The surface that the binder covers on this target, a DUF4180 domain-containing protein from Pseudomonadota, is built from loops, helices and a few strand residues. It mixes aromatic and aliphatic side chains with charged ones.

Target sequence: MRILCRSNTGASLPESARCLGETDRTEFAPLKVGDEYIVYGLMFRFSRVDFLVCPDGMAPYWMPSNLFAIADSGLPAWQICLTGQVRDYQALMGAFGITAFIGYDALVNDYQHYVGILERDPVQLQKFFAAKHSVDQWQNARSVDGLS

Starting design, a 66-residue minibinder: NDFSEEESKEIIEHIKKQAPEITDEELKFFYKKGMEEIKKNKDPLIIAYAIELVMHMYAKWKLAQQ

In silico complex, binder last:
Amino acid sequence: MRILCRSNTGASLPESARCLGETDRTEFAPLKVGDEYIVYGLMFRFSRVDFLVCPDGMAPYWMPSNLFAIADSGLPAWQICLTGQVRDYQALMGAFGITAFIGYDALVNDYQHYVGILERDPVQLQKFFAAKHSVDQWQNARSVDGLS
Amino acid sequence: NDFSEEESKEIIEHIKKQAPEITDEELKFFYKKGMEEIKKNKDPLIIAYAIELVMHMYAKWKLAQQ
């Protein structure tokens, strides 16, 4: 999936999607309006969908999908986690309203990986960058085919 | 470099609403840990990311207590 950044502030978030205390003035500083990004995973909340992006090439971020237009809606051969049905992920549904993940194996099957990328754990970041490399290759192969 | 007093109150109140079982001592500890990680990694000061980081640190720790 490839997305186009249309906004980098909370002003583009309707009130119903402001589940983490966002305001019109919230800045999503790594994002640049007009830039395209590759999506490395999807997180479904009751209020919105978030995309996992790596906008500066250094750190992954979950960004509200409301900030973007979808340029290529295609997904790799990814898996799904329903948080209410997986023991380690059940707290996410109750505490955060997170109902599902779609993404690479570690993202959807290893709760410690999900938390570790938020905590910037070096081992978990290494796993993220391995997955990122694979997704980038898959996505770039699609872009060559689609541009002609 | 740090959240304002108003921003810190907003983060704390949101966390208490989402995890009402968290004690003041636990919240103080995990809030401090989260802010240390944000500074160490030079992450941007975004209230939403701070809430998410602190909440997940707490949830991970609580899961390990089982």

All structures and binding effects here are computed, and none is measured. Each mutant is made from the baseline, the best design so far, and compared with it. Substitutions always refer to the binder.

The first mutant, E52->H + L63->S, replaces an acid and a leucine in helix 3. The starting design has no reliably modelled position on the target, so its residues have no assignable partners. Predicted affinity turns out about unchanged. The mutant's placement is just as uncertain, and the baseline stays.

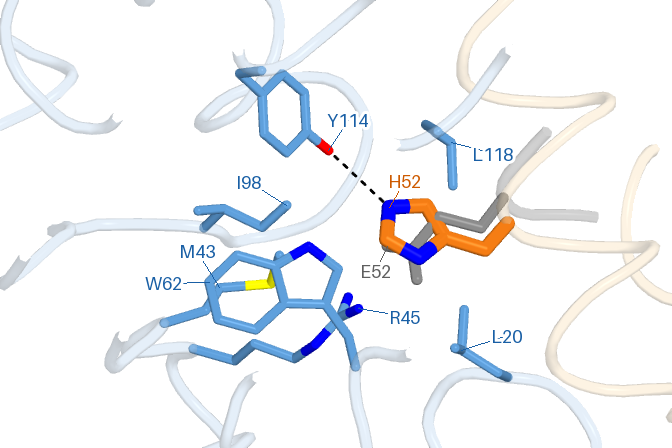
E52->H with target L20, R45 and W62, showing the old side chain in gray, the new one in orange and target residues in blue. Only one of the repeated predictions is pictured each time, with dashes for its possible hydrogen bonds; the text follows the consensus of the predictions, so the two can differ.

E52->V + L53->H makes one helix 3 position hydrophobic and its neighbour more polar. Entry for this pair against the target: a predicted regression from the baseline. There are no dependable contacts to explain it.

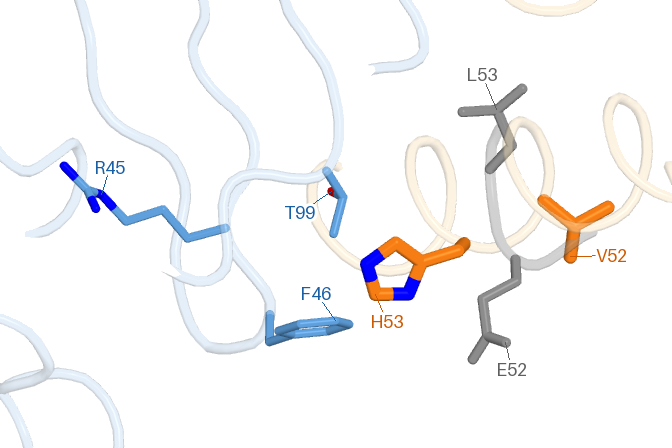
E52->V + L53->H with target R45, F46 and T99, the old binder laid onto the new pose.

I46->N + A48->I puts an amide in the loop before helix 3 and a branched side chain near the start of that helix. Modelled binding is on par with the baseline. The binder still has no settled placement, and neither substitution is kept.

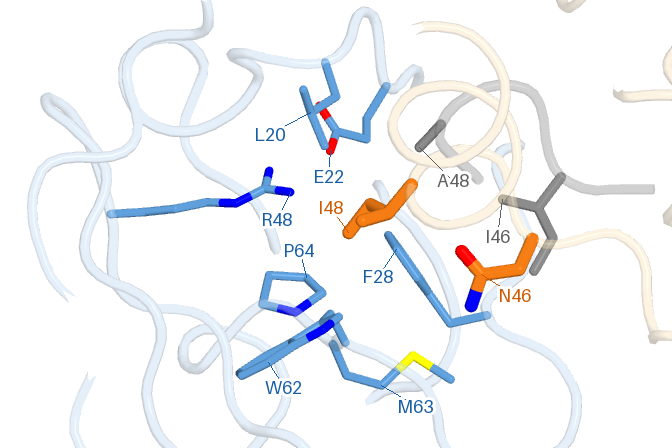
I46->N + A48->I with target L20, E22, F28 and W62.

H56->Y exchanges a helix 3 imidazole for a larger phenol ring. So, mutant versus baseline: the mutant is expected to bind more weakly. The geometry is too uncertain to say why.

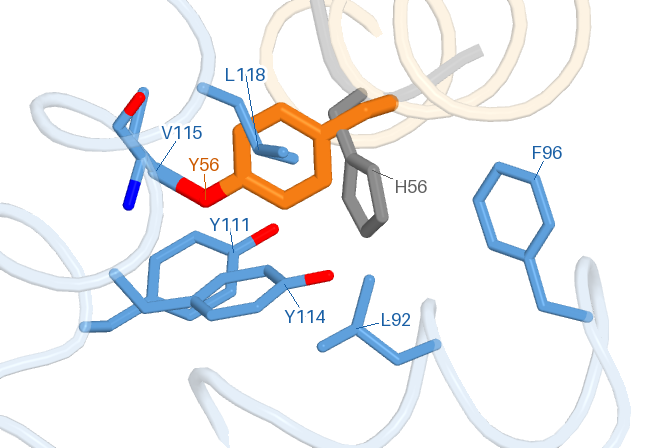
H56->Y with target F96, Y114 and L118.

Y49->D + L53->I trades an aromatic ring for an acid and a leucine for its beta-branched isomer, both in helix 3. Assuming the binder acquires both, the complex is predicted to be less stable. Losing the ring may cost packing surface, but the two effects cannot be separated.

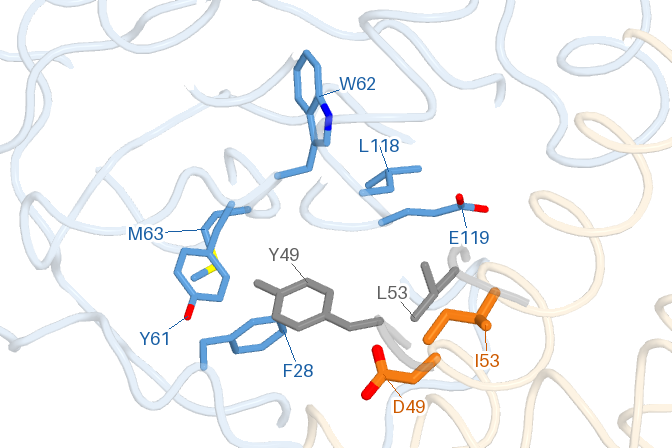
Y49->D + L53->I with target Y61, L118 and E119.

I47->L moves a methyl branch on a helix 3 side chain. Computed affinity turns out much the same. This conservative change leaves the docking unresolved and is not carried forward.

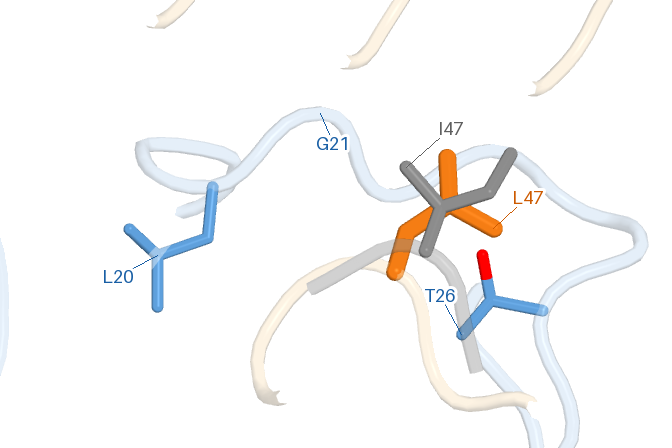
I47->L with target L20, G21 and T26.

E37->D + K60->I shortens an acid in helix 2 and removes a positive charge from helix 3. The entry here is a computed step down from the baseline. Without a trustworthy complex, the cause stays open.

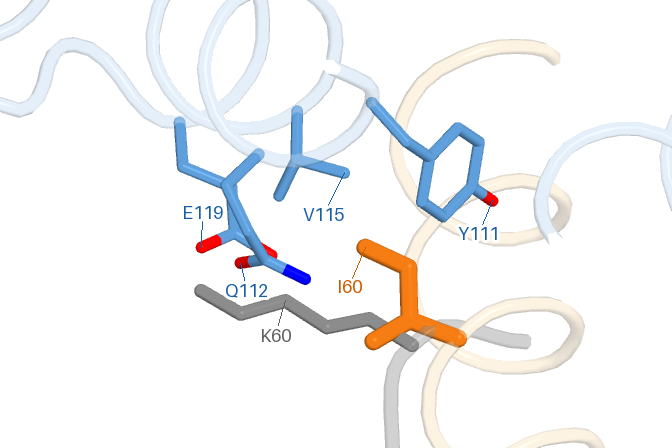
K60->I with target Y111, Q112, V115 and E119.

I51->W + H56->W places two indole rings on helix 3. Predicted binding is worse than that of the baseline. Both mutants with a larger ring at position 56 lose ground, which suggests limited room, though no reliable contacts confirm this and binder W51 may contribute.

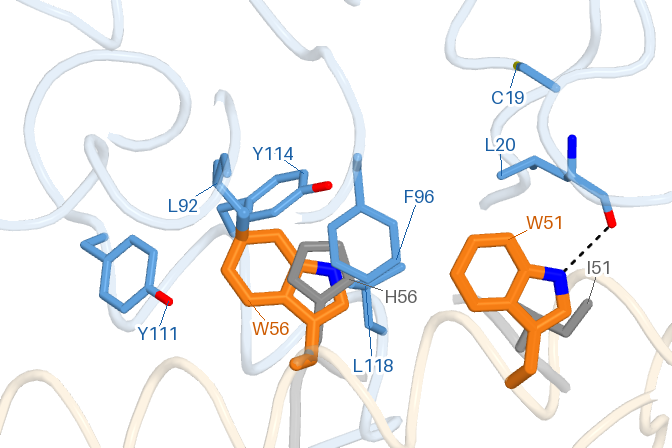
I51->W + H56->W with target L20, F96, Y114 and L118.

Y49->F removes a hydroxyl and keeps the ring. Set against the baseline, this mutant is expected to bind about equally. Its placement is doubtful, so the tie says little about the hydroxyl, and the starting design remains the baseline.

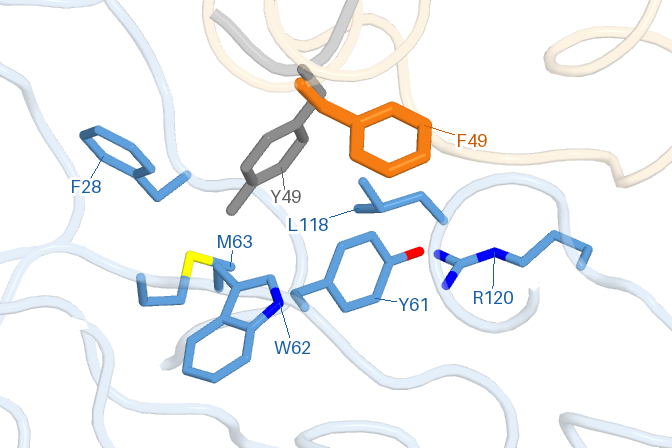
Y49->F with target Y61, L118 and R120.

A48->P puts proline near the start of helix 3, in place of an alanine with no assignable contacts. With this substitution, the complex is predicted to be far more stable, and the mutant becomes the baseline. The binder now takes a well-defined position, its P48 resting against target L20, E22, T26 and F28. Proline restricts the backbone and is well tolerated in the first turn of a helix, where its missing amide hydrogen is not needed for a helical hydrogen bond. It probably steadies the helix start while fitting its compact ring against the target loop. Isoleucine here, tried alongside I46->N, brings no gain, so hydrophobic bulk alone seems an unlikely explanation.

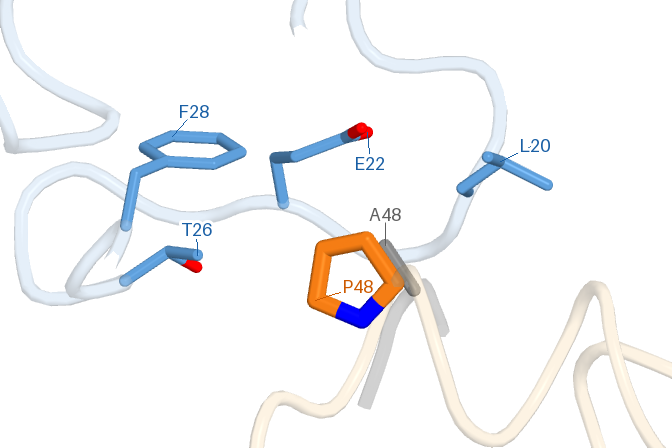
A48->P with target L20, E22, T26 and F28.

E37->V + E52->D alters two acids. Binder E37, in helix 2, only grazes target E119. Binder E52 lies against target L20 and L118 and forms a salt bridge with R45, but also sits near the like charge of target D50. Predicted affinity turns out higher, and both substitutions are carried forward. V37 packs against target E119 and R120, while D52 keeps L20 and the salt bridge but no longer approaches L118 or D50. Elsewhere, binder P44 picks up target A29, and binder L63 leaves target D88. Less repulsion between acids at either site is a plausible reason, though neither substitution is tested alone.

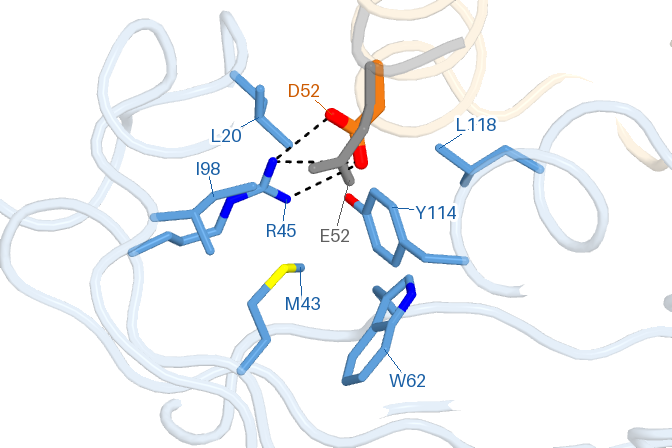
E52->D with target L20, R45, W62 and L118.

P44->Y + L53->I changes a loop proline that touches target A29 and Y61, and a helix 3 leucine that touches target L118 and E119. Entry for this mutant: no appreciable predicted change, so the baseline stands. Y44 keeps both partners and adds target P30 and a backbone hydrogen bond to Y61. I53 keeps the leucine's partners, and binder I46 also reaches target P30. The added contacts bring no evident benefit and do not explain the tie.

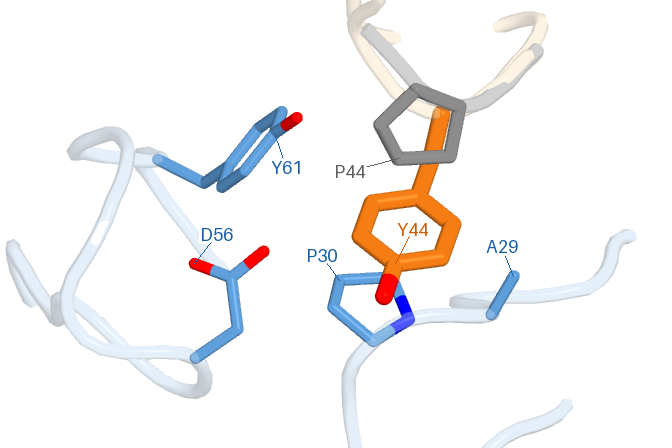
P44->Y with target A29, P30 and Y61.

P48->S + D52->E replaces the proline seated on target L20, E22, T26 and F28, and lengthens the acid that meets target L20 and R45. Modelled binding is worse than that of the baseline. S48 holds only L20 and E22, while E52 keeps the aspartate's partners and regains target L118. Losing the proline's rigidity and its reach to T26 and F28 is a likely cost, although the longer acid may share the blame.

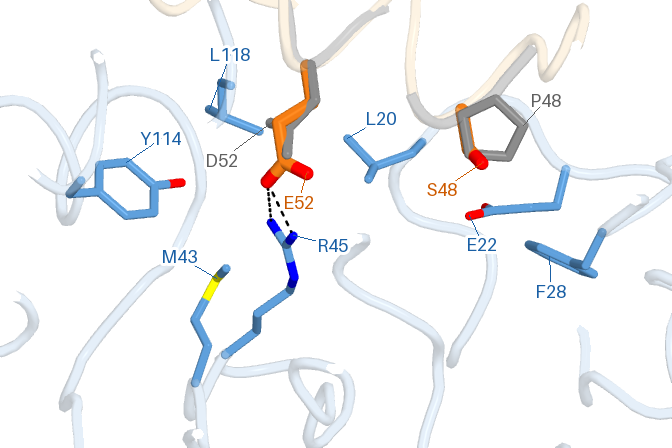
P48->S + D52->E with target L20, E22, F28 and R45.

V37->Q + D43->Y replaces the valine lying on target E119 and R120, and a loop aspartate that hydrogen bonds to target Y61 and forms a salt bridge with R120. So, mutant versus baseline: the mutant is predicted to bind far more weakly. Q37 touches target E119 and hydrogen bonds to its backbone, but loses R120. Y43 leans on target M58, A59 and R120 without either of the aspartate's polar links. Binder P44 trades its packing on target A29 and Y61 for a backbone hydrogen bond to Y61, and binder M57 loses target E119. Both substitutions disturb the hold on target R120, which suggests that new packing is a poor replacement for the interactions around this arginine.

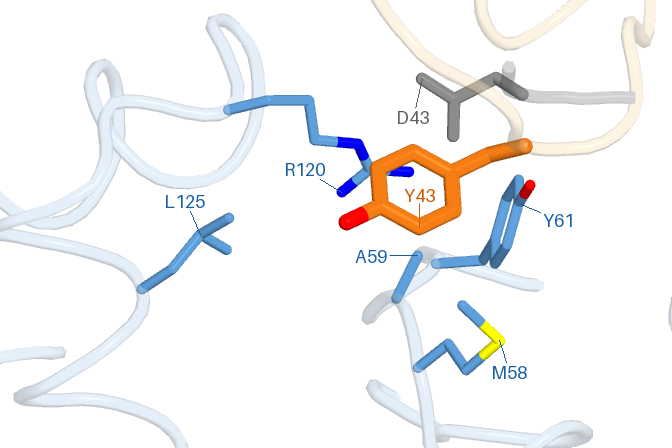
D43->Y with target M58, A59, Y61 and R120.

D52->L + L63->K removes the acid that touches target L20 and pairs with R45, along with a leucine late in helix 3 that contacts target A91 and L92. Assuming the binder acquires both, the complex is expected to be more stable, and this mutant becomes the baseline. L52 gives up the salt bridge and nestles among target L20, W62 and L118, while K63 forms a salt bridge with target D88. Leucine may suit these nonpolar surroundings because it avoids the cost of stripping water from a charge, but the lysine could also supply the gain. The earlier valine at position 52 is no clean comparison, since it comes with L53->H in a binder of uncertain placement.

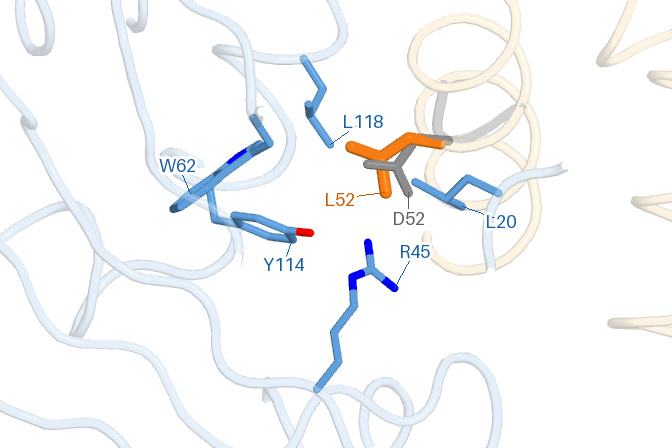
D52->L with target L20, R45, W62 and L118.

A19->F enlarges a loop alanine that makes no consistent contact with the target. Computed affinity turns out essentially unchanged, and the substitution is not kept. F19 reaches target A95 and F96, but this extra packing apparently adds little.

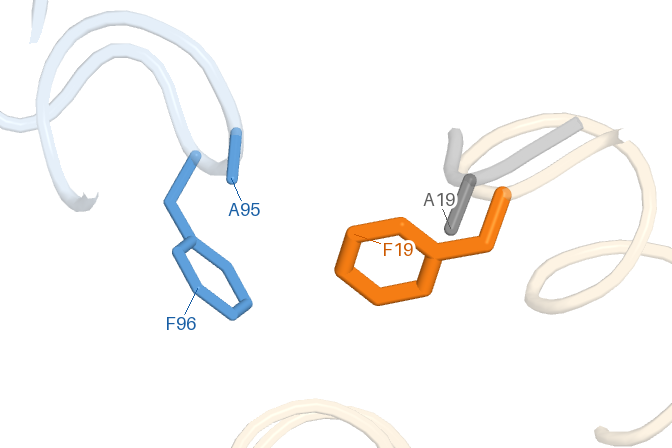
A19->F with target A95 and F96.

The best design of the series carries E37->V + A48->P + E52->L + L63->K relative to the start. It is predicted to bind far better than the starting design, with a confidently modelled interface.

Final sequence: NDFSEEESKEIIEHIKKQAPEITDEELKFFYKKGMEVIKKNKDPLIIPYAILLVMHMYAKWKKAQQ

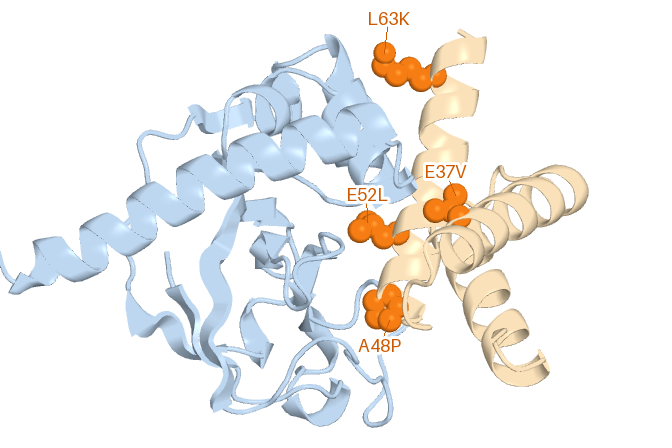
The whole final complex, with the target in pale blue, the binder in pale orange and side chains that differ from the start as orange spheres.

The predictions favor a binder that lays helix 3 across this target, with proline at position 48 against target L20, E22, T26 and F28. That is the only gain traced to a single substitution. The helix then presents a largely nonpolar face: I51 and L52 cover target L20, L52 and L53 meet target L118, and the binder's M55 and A59 cover target F96. Binder Y49 packs on target Y61 and hydrogen bonds to R120 and the L118 backbone, while binder H56 hydrogen bonds to target Y114. From helix 1, H14 bonds to the backbone of target C19.

Around this core, the models favor complementary charges, with binder D43 facing target R120, K60 facing target E119 and K63 facing target D88. They also favor a small hydrophobic residue at position 37. The changes to avoid are a larger ring at 56 and, on the evidence of paired substitutions only, serine at 48, an acid at 49, and loss of the charge at 43 or 60. Extra aromatic packing from positions 19 and 44 offers no predicted advantage.